# Nanobody designs against a bacterial 4a-hydroxytetrahydrobiopterin dehydratase

The binder, a 112-residue nanobody, covers a highly charged surface of bacterial 4a-hydroxytetrahydrobiopterin dehydratase, made of several strands, their adjoining loops and part of a helix. All structures and binding effects here are computed, and none of the binders has been made or tested.

Target sequence: MEDKTPLNEEEVAQALRTLPGWRVEGKELCKDYRFENFQQINRFLPRLAATIVEQNHHPDFVFAPGEKRLSIRTTTHSTGGLTQADLDLARALEREARS

Starting nanobody: EVQLVESGGGLVQAGGSLRLSCVASGIIISKYVLAWYRQPPGNERDWVATIRDDKTTYADSVKGRFTVSRDNAKNTLYLQMNSLEPEDTATYYCWDDYKEIWGQGTLVTVSS

A model of the two together, with the target as the first chain:
């Protein structure tokens, strides 16, 4: 059962302390991942897909190959805000980016 | 080598204003996401504000009081802080998404 309780300001602020580069825009949690080369991109994109499936939580994302940039935006649409699922997704992506 | 150098901190009375600068080298700031963070004494770093392209976003605690901007010609990020409160006392850091590096920080002290 999905936790449908939106996070409050303090909970989000605390979570962001361990998520450098993540920010809040409106009701979305967002980060831009930058890559040095396509080898890094090709390693990360399959891991992004796997992470989404494992978390069962689906962000919006945009890949801009000319800038070697992957922009992620996550929210919990059913609540109109951020929930633990958004934070769990962000943390999982950070683990994959570091491996 | 990318470097970020913050300046403009100091002592200010509550209700006052201060503008911080972050001069970047080794990076063209218009291409990247830049952010301000702050570390209150004895606490961890908190996100304050981000600028991406020309869109800005703010932590709820500073919204309406702080404004982030940049001057691409000077390769400099700014944080305008108005209506300062003692809770704004912290070391302020700038950050970029290219190398995910931090500057050395500039101390802001807000007295009551």
């Amino acid at each position: 059962m999905e936790d449908k309780t939106p996070l409050n300001e303090e909970e989000v602020a605390q979570a962001l302390r361990t998520l450098p580069g993540w920010r809040v825009e409106g009701k979305e949690l967002c980060k831009d991942y930058r890559f040095e080369n396509f080898q890094q991109i090709n390693r990360f994109l399959p891991r992004l897909a796997a992470t989404i499936v494992e978390q069962n939580h689906h962000p919006d994302f945009v890949f801009a190959p000319g800038e070697k940039r992957l922009s992620i935006r996550t929210t919990t649409h059913s609540t109109g805000g951020l929930t633990q699922a958004d934070l769990d997704l962000a943390r999982a992506l950070e683990r994959e980016a570091r491996s | 080598e990318v470097q970020l150098v913050e300046s403009g901190g100091g002592l200010v009375q509550a209700g006052g204003s201060l503008r911080l600068s972050c001069v970047a080298s080794g990076i063209i700031i218009s291409k990247y996401v830049l952010a301000w963070y702050r570390q209150p004494p004895g606490n961890e770093r908190d996100w304050v504000a981000t600028i991406r392209d020309d869109k800005t976003t703010y932590a709820d605690s500073v919204k309406g009081r702080f404004t982030v901007s940049r001057d691409n010609a000077k390769n400099t990020l700014y944080l305008q802080m108005n209506s300062l409160e003692p809770e704004d006392t912290a070391t302020y850091y700038c950050w970029d998404d290219y190398k995910e590096i931090w500057g050395q920080g500039t101390l802001v002290t807000v007295s009551s």

Numbering runs sequentially along each chain and follows no antibody scheme. The nanobody's CDR1 and CDR3 lie near target residues D32, R34 and E36, CDR2 reaches R23 through E25 as well as D32, and the framework meets E9, R17 and G21. Every substitution is in the nanobody, and each design is compared with the parent sequence, meaning the best one so far.

## R52T

R52T, in CDR2, sharply lowers predicted affinity. The parent's arginine forms a salt bridge with target D32 and a hydrogen bond to S71, despite sitting near the target's positive R23, R69 and R73. Threonine is probably too short to replace these bonds, and the model cannot place the nanobody reliably.

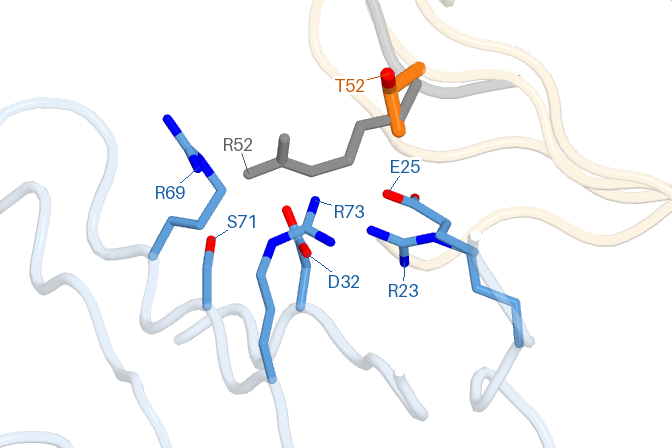
R52T overlaid on the parent's pose, with the old side chain gray, the new one orange and target residues, including D32 and S71, blue. Here and below, any dashes link polar atoms that lie close in one sampled model; the text goes by what most predictions agree on, which may be fewer bonds.

## W95L

Predicted affinity falls steeply with W95L in CDR3. Tryptophan rests against target G21, where the lack of a side chain exposes backbone to a flat ring. Leucine likely covers this patch less well, and no dependable pose emerges.

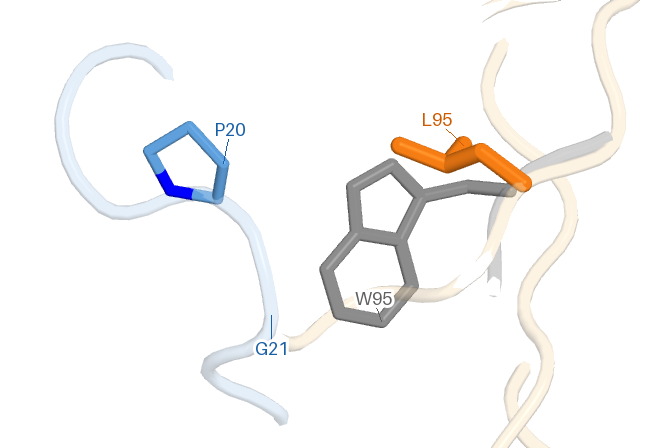
W95L overlaid on the parent's pose, with target P20 and G21.

## Y32I

With Y32I in CDR1, predicted affinity falls. Tyrosine lies against target R34, and aromatic rings make good partners for arginine's flat, charged tip. Isoleucine has no ring, which may explain the loss, though its own placement is uncertain.

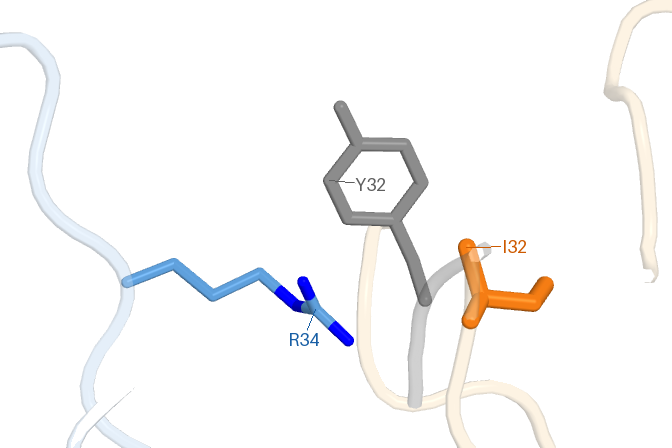
Y32I beside target R34.

## Y32W

Y32W brings a large fall in predicted affinity. The binding mode is unresolved, but a ring alone is evidently not enough beside target R34. Tyrosine's size or hydroxyl may matter too.

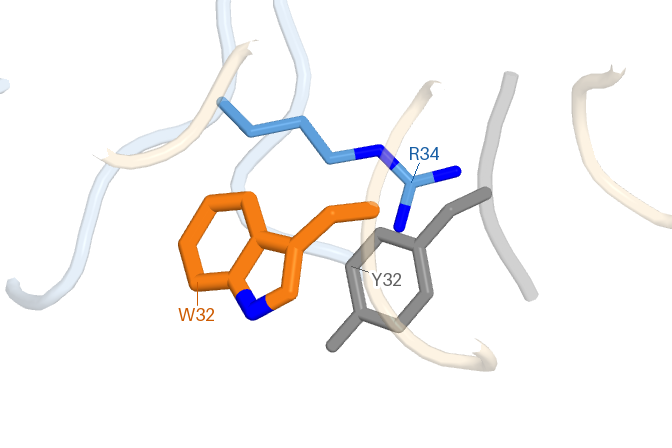
Y32W beside target R34.

## I28T, V33I and K99R

Combining I28T and V33I in CDR1 with K99R in CDR3 cuts predicted affinity heavily. In the parent, I28 has no lasting target contact, V33 touches target D32 and K99 forms a salt bridge with target E36. These conservative changes leave no trustworthy pose, and the loss cannot be assigned among them.

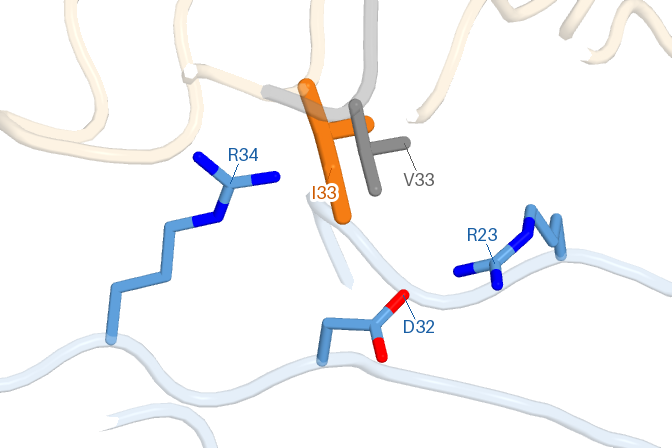
V33I with target R23, D32 and R34.

## T57Q

Predicted affinity drops far below the parent's with T57Q in CDR2. Threonine fits against target R23 and E25 and hydrogen-bonds to the V24 backbone. The longer glutamine may not fit so close to the strand, and the modelled complex becomes uncertain.

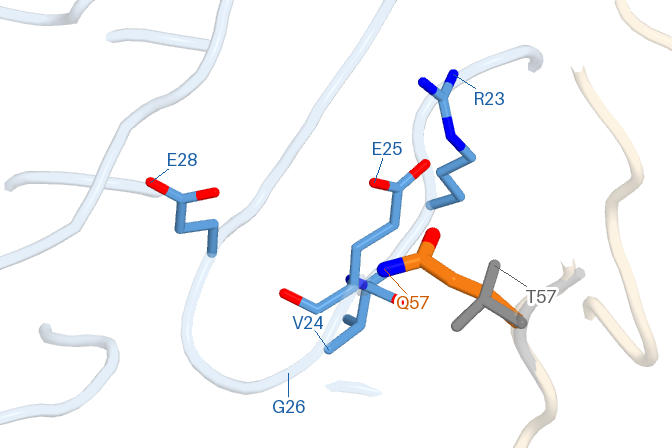
T57Q overlaid on the parent's pose, with target R23, V24 and E25.

## V33T, L34M and T57S

V33T and L34M in CDR1, together with T57S in CDR2, raise predicted affinity. Where valine only touched target D32, the similarly shaped threonine hydrogen-bonds to it. Position 34 makes no consistent target contact before or after, and S57 merely grazes target R23, V24 and E25, giving up the backbone hydrogen bond. The new bond to D32 is a plausible source of the gain, but no design isolates it. All three substitutions enter the parent sequence.

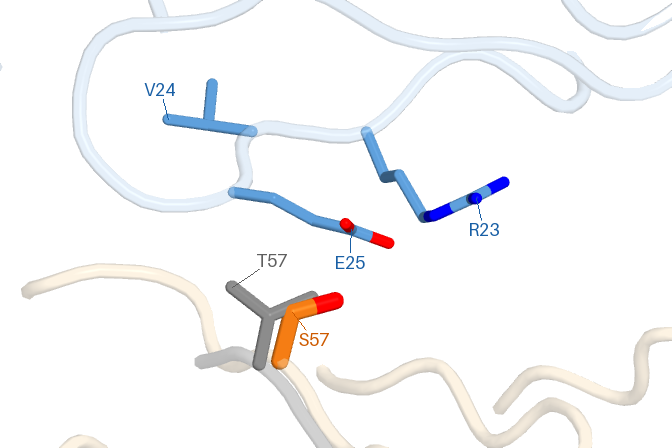
T57S with target R23, V24 and E25.

## Y32F, S57G and D97Q

The combination of Y32F, S57G and the CDR3 substitution D97Q lowers predicted affinity greatly. It removes the hydroxyl from the ring beside target R34, the small side chain near target E25, and the charge behind D97's salt bridge to R34. Any of these could contribute, and the model settles on no clear pose.

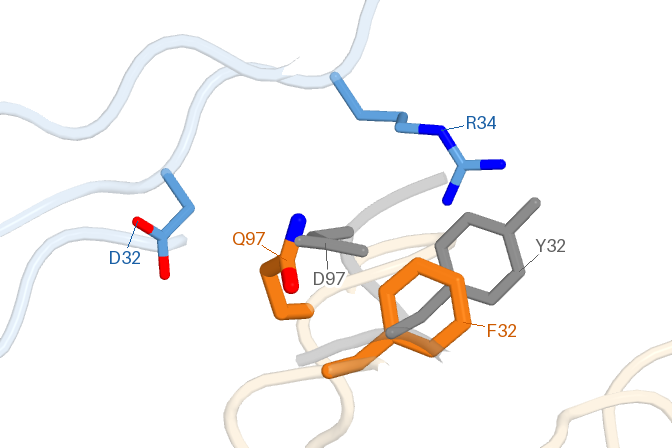
D97Q and Y32F with target D32 and R34.

## K55G, S57T and Y98D

Predicted affinity falls a long way when K55G and S57T in CDR2 accompany Y98D in CDR3. The parent's K55 has no persistent target contact, S57T restores the starting residue, and Y98 only brushes target R34. An aspartate at 98 might be unwelcome near target E36, but the pose is unreliable and the effects are inseparable.

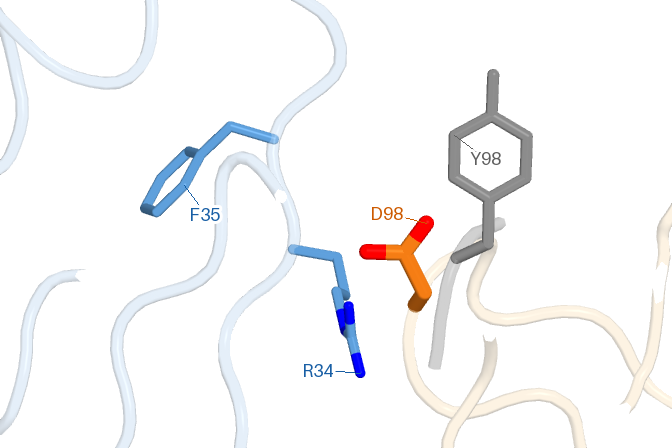
Y98D overlaid on the parent's pose, with target R34 and F35.

## T33V, K55T and Y98S

T33V, K55T and Y98S together cause a steep fall in predicted affinity. Valine cannot keep T33's hydrogen bond to target D32, serine removes the ring near target R34, and position 55 has no steady contact to lose. With no convincing pose, the cause stays open.

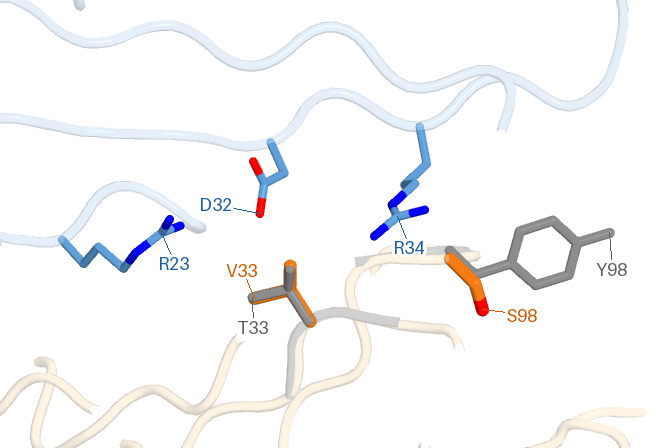
T33V and Y98S overlaid on the parent's pose, with target R23, D32 and R34.

## D97Q

On its own, D97Q makes predicted affinity fall sharply, and the pose becomes doubtful. Neutral glutamine would ease the repulsion from nearby target D32, but it cannot form aspartate's salt bridge with R34. The bridge appears to matter more, and this substitution could suffice to explain the earlier loss alongside Y32F and S57G.

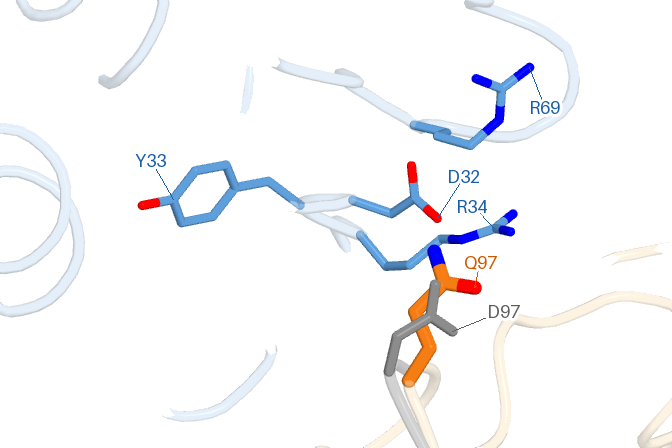
D97Q overlaid on the parent's pose, with target D32 and R34.

## Y98F

Y98F raises predicted affinity. Tyrosine made only glancing contact with target R34, whereas phenylalanine settles against target E36. Dropping the hydroxyl may let the ring lie more snugly along the glutamate's carbon chain. F98 is carried forward.

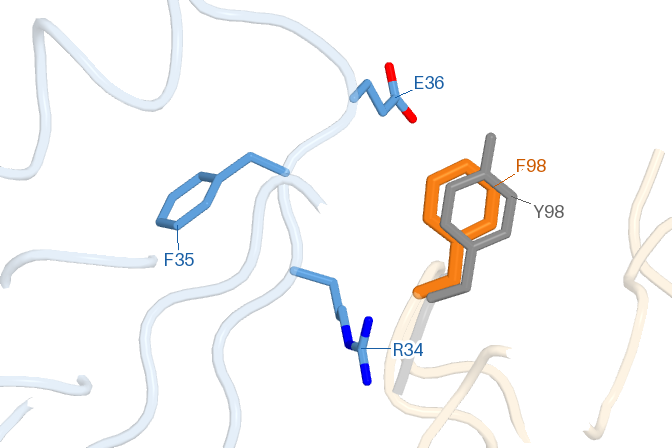
Y98F with target R34, F35 and E36.

## K31R, D97Q and F98P

With K31R in CDR1, plus D97Q and F98P, predicted affinity falls markedly and the placement is unclear. The nanobody's K31 hydrogen-bonds to target R34 through backbone, which arginine could in principle preserve. However, proline removes the ring beside target E36, and D97Q is already costly alone, so little can be learned about K31R.

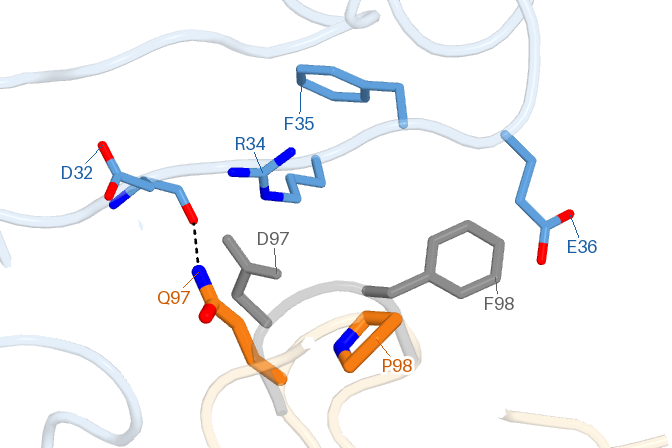
D97Q and F98P with target D32, R34, F35 and E36.

## K99H

A large drop in predicted affinity follows K99H. Lysine forms a salt bridge with target E36, and histidine, shorter and mostly uncharged at neutral pH, probably cannot sustain it. No reliable complex is found.

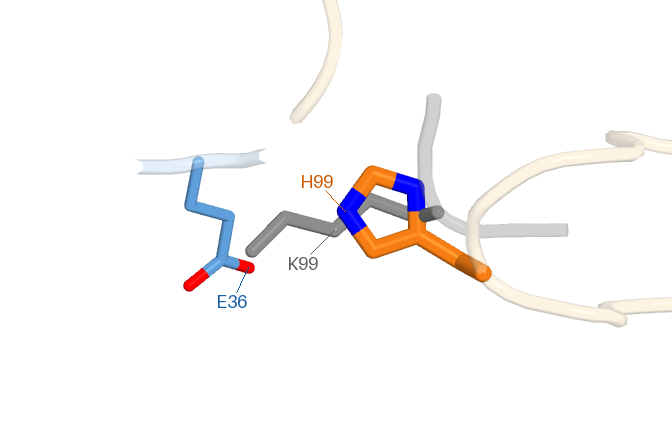
K99H beside target E36.

## R52K

R52K lowers predicted affinity substantially. Lysine keeps the close contact and salt bridge with target D32 and the hydrogen bond to S71, and it remains near R23 and R69, though no longer near R73. These contacts do not explain the loss. Together with R52T, the result suggests that arginine's broad guanidinium group matters beyond its charge.

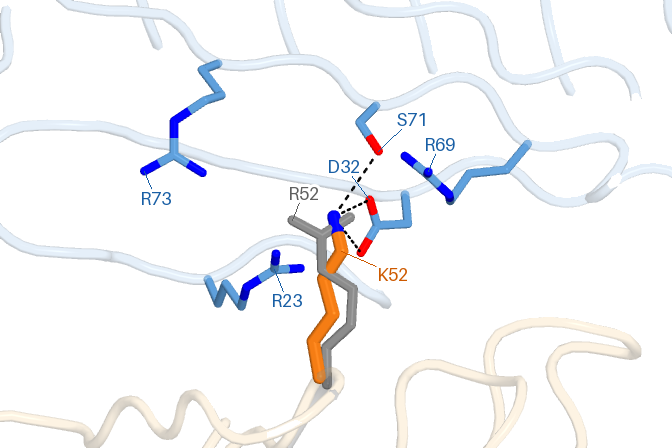
R52K with target R23, D32, R69, S71 and R73.

## K55G

Predicted affinity rises with K55G alone. Neither residue holds a contact with the target, and nearby R52 loses its snug fit against target D32 and its hydrogen bond to S71, while keeping the salt bridge. The contacts therefore do not account for the gain. Glycine may favor the CDR2 turn, or removing a positive charge may help near an arginine-rich surface. G55 joins the parent sequence, and the earlier loss with S57T and Y98D now seems more likely to involve those partners.

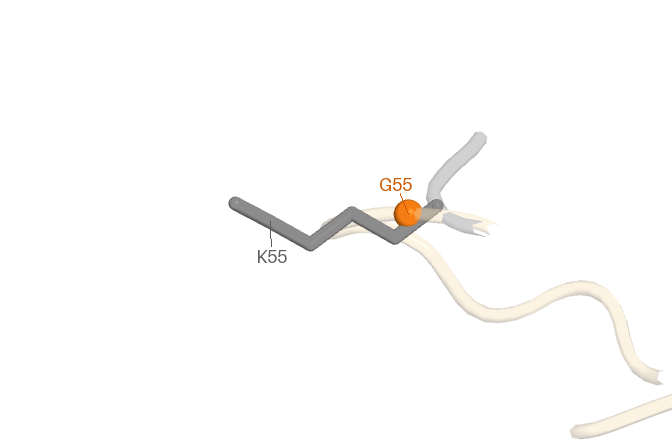
K55G, with no target residue close enough to be drawn.

## T33P

T33P sends predicted affinity far down. Threonine both touches and hydrogen-bonds to target D32. Proline cannot donate that bond and may distort the CDR1 backbone, though the pose is too uncertain to confirm this.

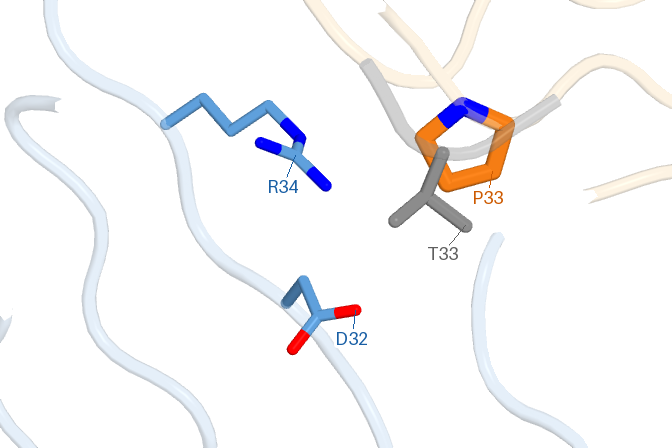
T33P with target D32 and R34.

## K31N, T33Y and K99Y

Predicted affinity falls heavily with K31N, T33Y and K99Y. The design alters the residue whose backbone binds target R34, puts a bulky ring in threonine's place beside target D32, and removes the charge paired with target E36. No credible pose results, and the individual costs are unknown.

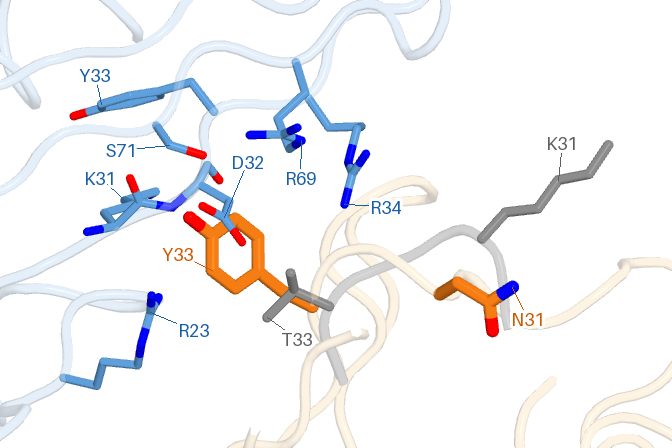
T33Y and K31N overlaid on the parent's pose, with target residues including D32 and R34.

## The resulting nanobody

The best design carries V33T, L34M, K55G, T57S and Y98F. Its predicted affinity is far above that of the starting nanobody, and its interface is modelled with confidence.

Final sequence: EVQLVESGGGLVQAGGSLRLSCVASGIIISKYTMAWYRQPPGNERDWVATIRDDGTSYADSVKGRFTVSRDNAKNTLYLQMNSLEPEDTATYYCWDDFKEIWGQGTLVTVSS

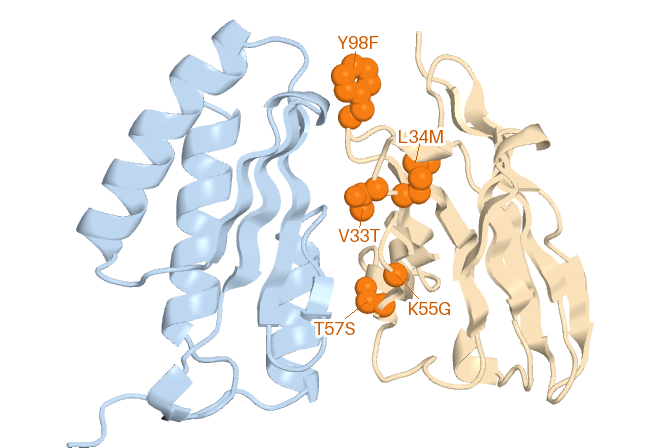
The final complex, with the target pale blue, the nanobody pale orange and the side chains that differ from the start as orange spheres.

## What this target wants from a binder

The predictions favor a matched set of partners for target D32, R34 and E36. D32 takes arginine at nanobody position 52 and a small residue at 33, with hydrogen-bonding threonine in the best design. R34 takes aspartate at 97, tyrosine at 32 and a backbone hydrogen bond from 31. E36 takes lysine at 99 and phenylalanine at 98.

Elsewhere, the models favor tryptophan at 95 over target G21, a small side chain at 57 beside target E25, and glycine at 55. Nanobody D46 and E100 keep salt bridges with target R17 and K31 respectively, while framework Y37 and W47 meet target G21 and the R23–V24 strand. These positions are never varied, so their importance is untested.

The predictions argue against neutralizing positions 97 or 99, shrinking 95, lengthening 57 or putting proline at 33. Even close replacements, such as lysine at 52 or tryptophan at 32, are predicted to weaken binding greatly, so side-chain shape seems to count alongside chemical class.